Designing a nanobody against a Bremerella carboxypeptidase regulatory-like domain

How does a binder grip a surface that is partly oily and partly charged? The site on this target, a carboxypeptidase regulatory-like domain-containing protein from Bremerella, combines strands bearing leucine, histidine and small side chains with a loop rich in proline, tyrosine and glutamate. A binder has to cover the nonpolar surfaces while leaving the polar groups with partners or access to water.

Target sequence: MLNRPVESCLGLTKSAGTLLLLMSLVAAAGCGNENESIVRGKVTYQGKNLTGGTILFNPIDETQPSAHAAIHSDGSYEIKAIAGENKVIINWYSEVDPTLEPGDPGYTIPKPLIPSKYSNIDTTPLVRTVEKQETVIDFALD

Starting nanobody: DVQLQESGGGLVQAGGSLRLSCAASGSILDFFLVGWWRQAPGKEREFVARIDVNLKTYLADSVKGRFTISIDSAENTLALQMNRLKPEDTAVYYCFAFRDSDYWGQGTQVTVSS

The two are predicted to dock like this:
Amino acid sequence: MLNRPVESCLGLTKSAGTLLLLMSLVAAAGCGNENESIVRGKVTYQGKNLTGGTILFNPIDETQPSAHAAIHSDGSYEIKAIAGENKVIINWYSEVDPTLEPGDPGYTIPKPLIPSKYSNIDTTPLVRTVEKQETVIDFALD
Amino acid sequence: DVQLQESGGGLVQAGGSLRLSCAASGSILDFFLVGWWRQAPGKEREFVARIDVNLKTYLADSVKGRFTISIDSAENTLALQMNRLKPEDTAVYYCFAFRDSDYWGQGTQVTVSS
């Protein structure tokens, strides 16, 4: 167990990108939850990539923390989630003019762009097992 | 009924850092906007930073590059990391959230000494 260095948590800075190939030997166990695993994937709705929104992984094991991440404009996401079975929630809302505040003329309430069942922990049909090693998990919503 | 409670304010020397937290009585991820505003004595309240429901962030020009706003879903808190603080950052900082109405915290004092 190495990875003592506080910098091992910081070794993912911009200047460390090139060094990542040279420093791939540095383990990061001391910087996070030992059960964490990196999950990457794409989210689509009715065959089209989401262009924003959020994804949350909620472990079935109630002693472990949930994790969340933004979904990028190409529909991709990356998240550090707890290995094991997770319920997954996905939110995607219409964008609001960022120069307006609630109460301003022209401000509109964000509207859901996907069925609400995906956005509620009690109704989500999305359950996935997160493996200990880095994995790819895609979501195709209808 | 939504309640917001700020913490983490205090006195710091110029160039220093502080981290503010805001705890919410409901899920912090359920708001359409969450953010920070501040008010210095004798001045109007001004926008500092916010996160929208899609997790996009917006910062005032005066704090870009120095402040970072984030949500900790495990702790259900909104955070403001303030680095390279300047005396002009001295203010009461308010947590703000919007869903069906505006919700404001009571504020936390940040004082930056030269």

Residues are numbered sequentially along each chain, not by an antibody scheme. All the structures and binding outcomes here come from computational prediction, and none is measured.

At the start, the nanobody's CDR1 and CDR3 loops lie against the target loop running from Tyr93 to Pro110. CDR2 spans that loop and the strands, while framework residues Ile71 and Ser73 meet the target's His68. Every mutation is in the nanobody, and each mutant is built from and compared with the template, meaning the best design so far.

1. What happens when F98S puts a small polar side chain in CDR3? Result: The mutant is predicted to bind far more weakly. In the template, Phe98 rests against the target's Pro102, Tyr107 and Ile109, and with serine no reliable complex emerges. Serine is probably too small and polar to cover that patch. The template stays.

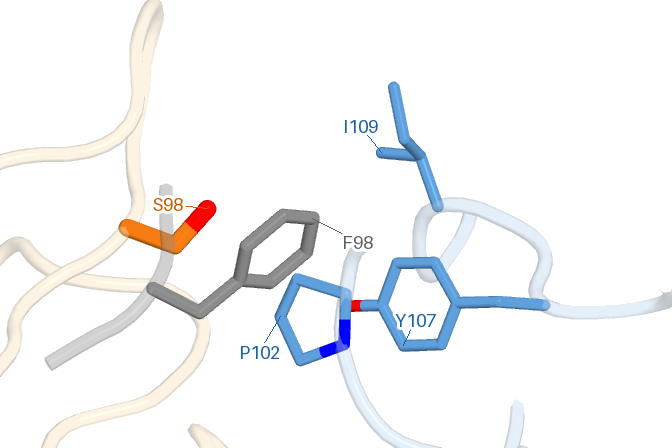
F98S near target Pro102, Tyr107 and Ile109, with the old side chain gray, the new one orange and target residues blue. In every panel, a dashed line is a polar contact in that particular model; the text counts only contacts that most of the models share.

2. How does L29F+L33Y+V53I+Y58N, spread over CDR1 and CDR2, fare? Result: It is expected to be a much stronger binder and becomes the template, with all four mutations carried forward. Leu29 only grazes target Leu56, whereas Phe29 lies against both Leu56 and His68. Tyr33 keeps leucine's contact with target Pro102 and adds a hydrogen bond to Glu101. Ile53 stays on target Tyr93, trades Pro110 for Asn91 and forms a backbone hydrogen bond to Thr54. Asn58 gives up most of tyrosine's contact with target Pro98. Fuller packing and new hydrogen bonds plausibly help, but this mutant cannot apportion the credit.

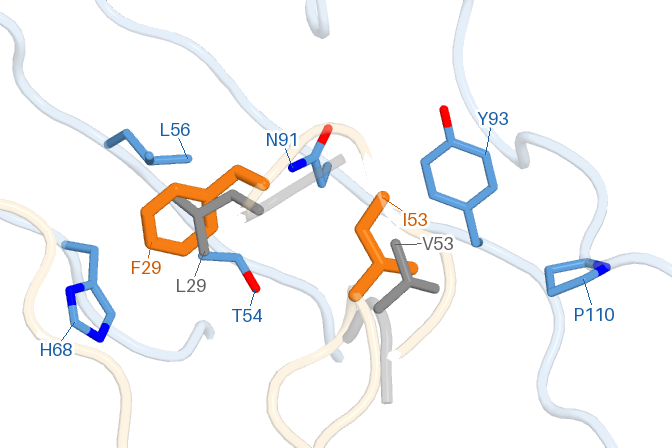
V53I and L29F with target Thr54, Leu56, His68, Asn91, Tyr93 and Pro110.

3. What does F29Q, an amide in place of a ring in CDR1, do? Result: It is predicted to weaken binding sharply. Phe29 covers target Leu56 and His68, but the glutamine mutant has no dependable placement on the target. A flexible polar chain is likely a poor match for the leucine and the histidine ring. Phe29 is kept.

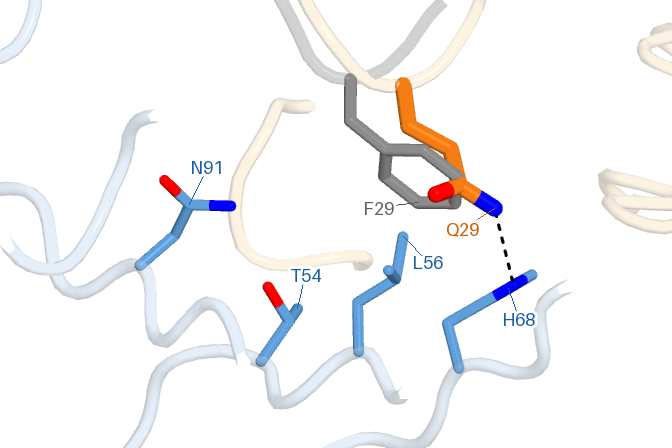
F29Q beside target Leu56 and His68.

4. What about F29L+K56R+N58D+F98I, which alters every CDR? Result: The combination is computed to be highly unfavorable and is dropped. In the template, Phe29 meets target Leu56 and His68, Lys56 forms a salt bridge with Glu95, Asn58 brushes Pro98, and Phe98 touches Pro102 and Tyr107. The mutant yields no trustworthy complex, so we cannot see which of these contacts suffers.

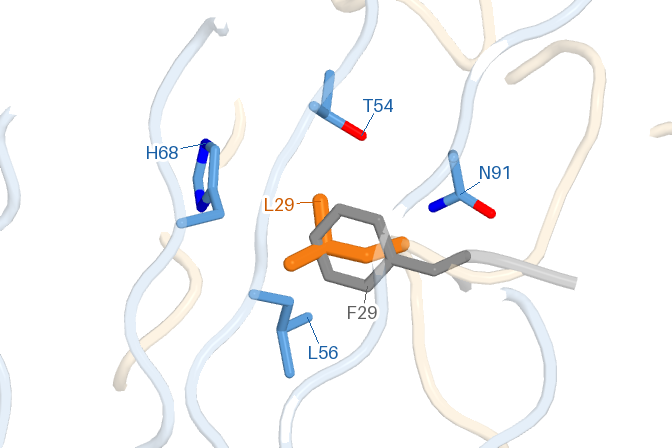
F29L, one of this mutant's changes, near target Leu56 and His68.

5. And what does F29L do alone? Result: This mutant is predicted to bind much more weakly, so the template stands. Replacing the ring that covers target Leu56 and His68 again leaves the binding mode unresolved, which could suffice to explain mutant 4. Leucine is hydrophobic too, so reach and flat shape seem to matter. The starting design does dock with Leu29, a reminder that a residue's effect depends on the surrounding sequence.

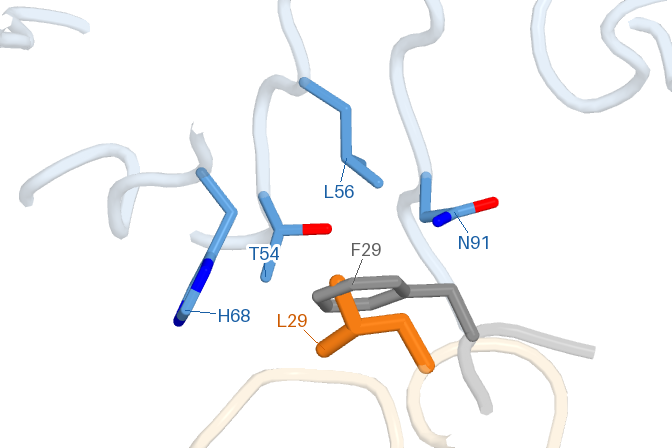
F29L with target Thr54, Leu56, His68 and Asn91.

6. How does the nanobody respond to Y33H+R50K+N54G+N58D in CDR1 and CDR2? Result: A far weaker binder is expected, and none of these mutations is kept. The template hydrogen bonds to target Glu101 through Tyr33, to the Pro98 backbone through Arg50 and to the Tyr93 backbone through Asn54. Arg50 also pairs with the charge of Glu101, while Asn58 scarcely reaches Pro98. No convincing complex is found for the mutant. Disturbing so much polar pairing may be responsible, but no single mutation can be blamed.

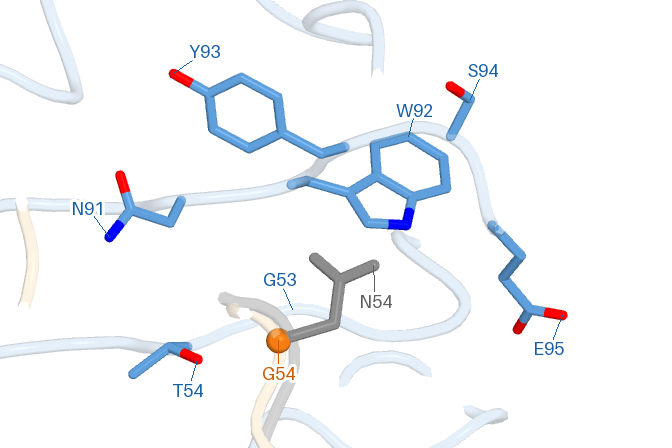
N54G, drawn on the template's pose, near target Gly53, Tyr93 and Glu95.

7. What follows from Y33D, which places an acid in CDR1? Result: The mutation is computed to be strongly unfavorable, and Tyr33 stays. Tyrosine donates a hydrogen bond to target Glu101 and lies against Pro102, whereas aspartate does neither and brings its negative charge close to Glu101. Lost packing and repulsion probably combine. The nanobody gains hydrogen bonds from Arg50 and Asn58 to the target backbone, and its Phe96 reaches Pro102, but these evidently do not compensate.

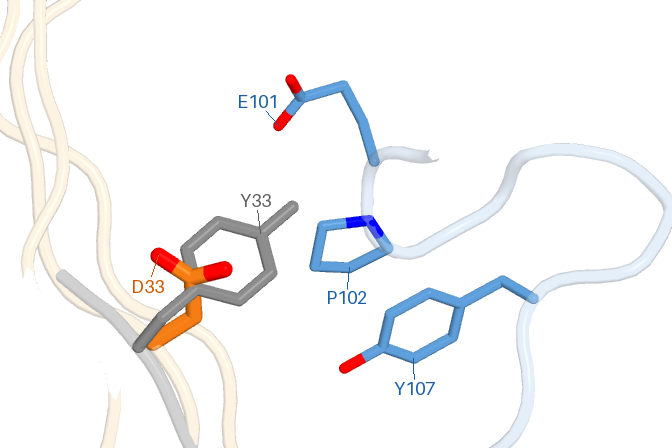
Y33D near target Glu101, Pro102 and Tyr107.

8. What is the effect of F32I, a branched side chain in CDR1? Result: Binding is predicted to weaken greatly, so the template is unchanged. Phe32 spans target Tyr93, Ile109 and Pro110, but isoleucine misses Ile109. Elsewhere, the nanobody's Phe98 loses target Tyr107 and its Asn58 settles against Pro98. The shorter side chain seems unable to fill the space the ring occupies.

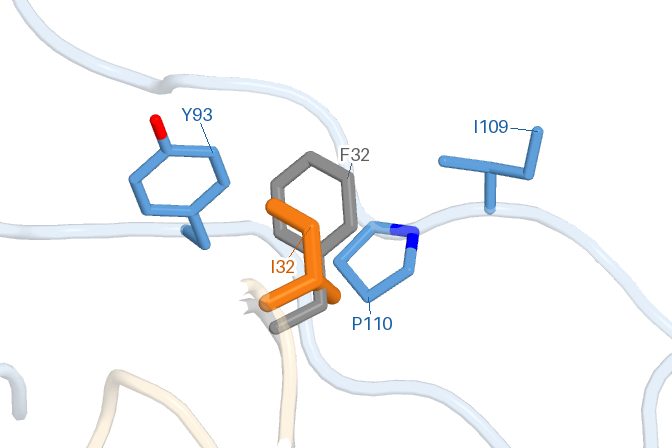
F32I among target Tyr93, Ile109 and Pro110.

9. What happens when D52N turns a CDR2 acid into an amide? Result: The mutant is predicted to bind more tightly and becomes the template. Asp52 has no lasting target contact, whereas Asn52 hydrogen bonds to target Glu95. The nanobody's Asn54 also gains a bond to Glu95, and Asn58 rests on target Pro98. The likely reason is that asparagine, at nearly the same size, removes a negative charge and offers the glutamate a donor.

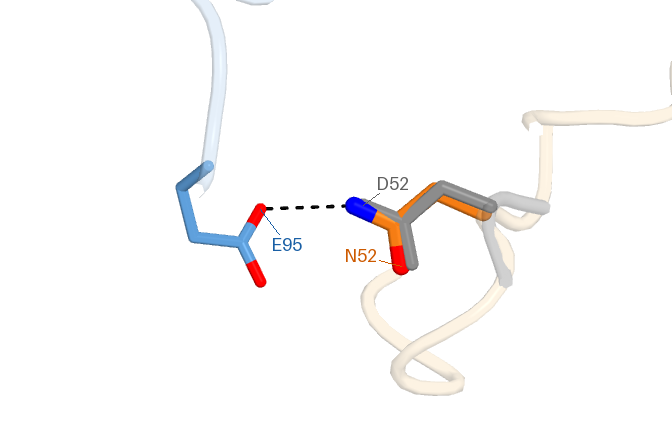
D52N beside target Glu95.

10. How does F96E, an acid in place of a ring in CDR3, compare? Result: It is computed to be favorable, and this mutant becomes the template. Phe96 has no consistent target contact, while Glu96 comes near the like-charged target Glu101. The nanobody also loses the Tyr33 hydrogen bond to Glu101 and the Phe98 contact with target Tyr107. These contacts do not explain the gain, though they suggest that both lost interactions are dispensable.

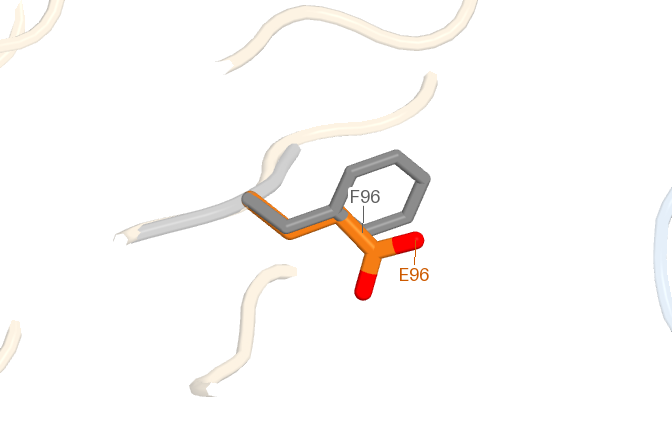
F96E, with no target residue close enough to be drawn.

11. What does F32M, a long flexible side chain in CDR1, bring? Result: The mutant is expected to be a much weaker binder, and Phe32 remains. Like isoleucine, methionine keeps target Tyr93 and Pro110 but loses Ile109. The nanobody's Arg50 gains a hydrogen bond to the target's Pro98 backbone, and its Asp102 approaches the like-charged Glu101. Both replacements point to a need for the ring's breadth as well as its nonpolar character.

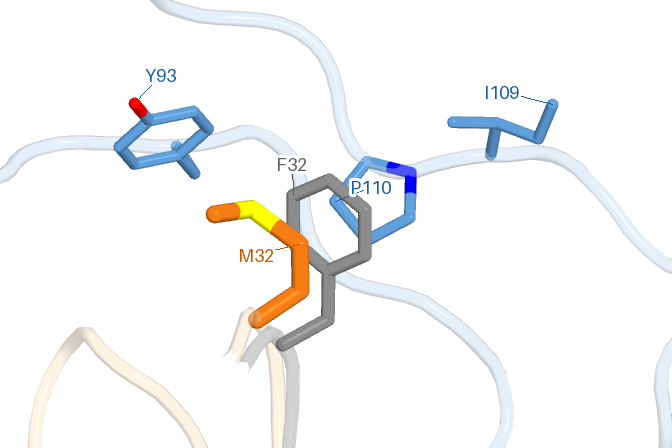
F32M with target Tyr93, Ile109 and Pro110.

12. How does CDR2 take I53P? Result: The change is computed to be very unfavorable and is discarded. Proline preserves the backbone hydrogen bond to target Thr54 and the contact with Tyr93, but loses Asn91. The nanobody's Arg50 swaps its salt bridge with target Glu101 for a bond to the Pro98 backbone, and Glu96 no longer sits near Glu101. Proline's shorter reach and constrained backbone may shift how the loop sits.

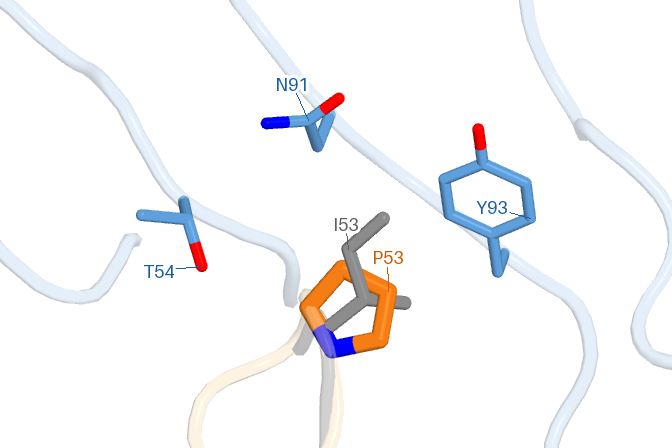
I53P near target Thr54, Asn91 and Tyr93.

13. What comes of N54R, a positive charge in CDR2? Result: This is predicted to weaken binding severely, so Asn54 is retained. Asparagine fits against target Gly53 and hydrogen bonds to the Tyr93 backbone and Glu95. With arginine, the nanobody finds no well-defined position. Although its charge complements Glu95, arginine is probably too long to reproduce that close fit.

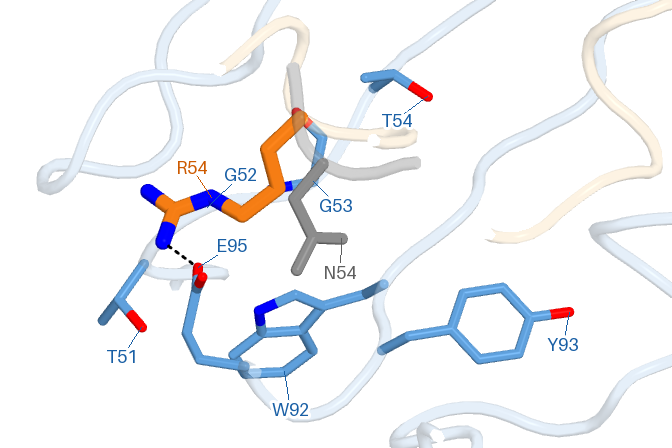
N54R near target Gly53, Tyr93 and Glu95.

14. What does F98I in CDR3 do on its own? Result: The mutant is predicted to bind more weakly, and the template holds. Phe98 touches target Pro102 and Ile109, whereas isoleucine keeps only Pro102. As in mutant 11, the nanobody's Arg50 bonds to the target's Pro98 backbone and its Asp102 nears Glu101. The drop is milder than with serine, though on a different template, suggesting that a nonpolar side chain partly replaces the ring.

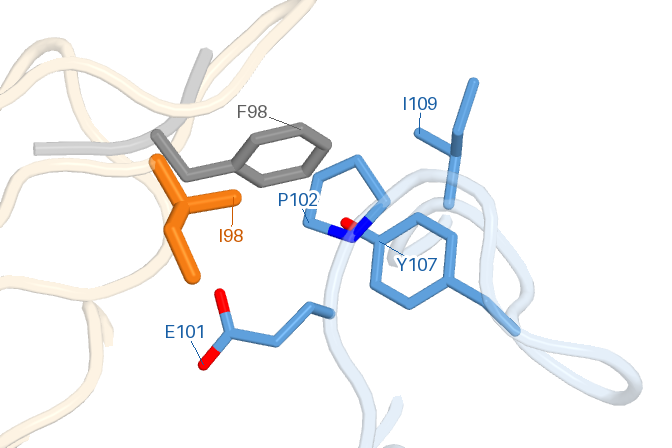
F98I with target Glu101, Pro102, Tyr107 and Ile109.

15. How does F29N, a short amide in CDR1, fare? Result: It is expected to be a far weaker binder and is set aside. Where Phe29 covers target Leu56 and His68, asparagine makes no persistent contact. CDR2 suffers too: Asn52 loses target Glu95, and Ile53 loses Thr54 and Asn91. The ring may therefore help seat the neighboring loop.

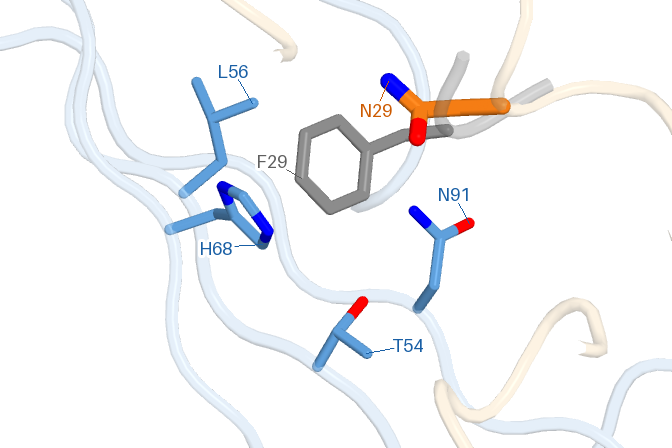
F29N beside target Thr54, Leu56, His68 and Asn91.

16. What is the effect of F29E+I53R+N54Y+L55F across CDR1 and CDR2? Result: The set is computed to be highly unfavorable and is not adopted. In the template, Phe29 covers target Leu56 and His68, Ile53 meets Thr54, Asn91 and Tyr93, Asn54 bonds to Tyr93 and Glu95, and Leu55 lies on Thr54, His68 and Ala70. The mutant gives no credible complex. New charges and larger side chains plausibly disrupt this region, but their effects cannot be separated.

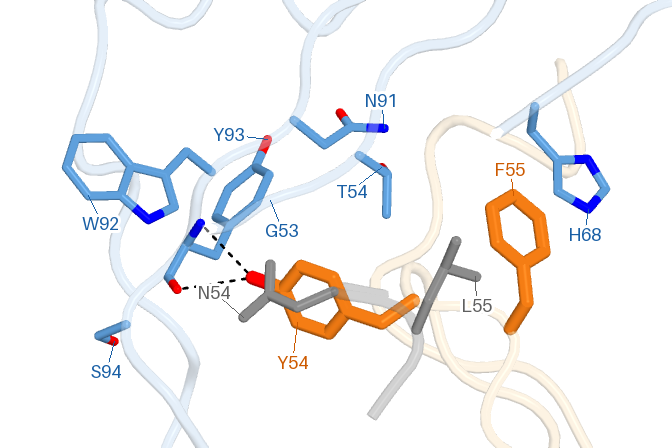
N54Y and L55F near target Gly53, Thr54, His68 and Tyr93.

The best design overall is mutant 10, which carries L29F+L33Y+D52N+V53I+Y58N+F96E. Its interface is modelled with confidence, and it is predicted to bind far more tightly than the starting nanobody.

Final sequence: DVQLQESGGGLVQAGGSLRLSCAASGSIFDFFYVGWWRQAPGKEREFVARININLKTNLADSVKGRFTISIDSAENTLALQMNRLKPEDTAVYYCEAFRDSDYWGQGTQVTVSS

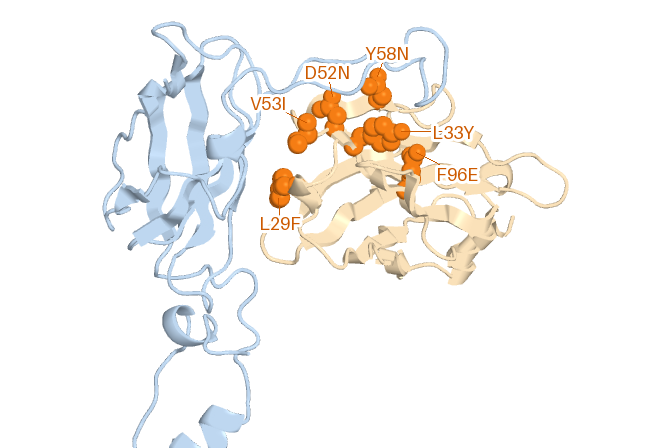
The final complex, with the target pale blue, the nanobody pale orange and side chains that differ from the start as orange spheres.

So what does this target want from a binder? The predictions favor aromatic rings at nanobody positions 29, 32 and 98: Phe29 over target Leu56 and His68, Phe32 across Tyr93, Ile109 and Pro110, and Phe98 against Pro102 and Ile109. In CDR2 they favor compact hydrogen bond donors, Asn52 and Asn54, facing target Glu95, with the branched, nonpolar Ile53 against Asn91 and Tyr93. The nanobody's Arg50 and Trp37 meet target Glu101, and its Leu55, Ile71 and Ser73 gather around target His68, although none of these is tested alone.

The predictions disfavor polar or aliphatic replacements for those rings, proline at 53, arginine at 54, and aspartate at 33 or 52. Acids need judging position by position, since Glu96 is computed to be favorable despite lying near the target's Glu101.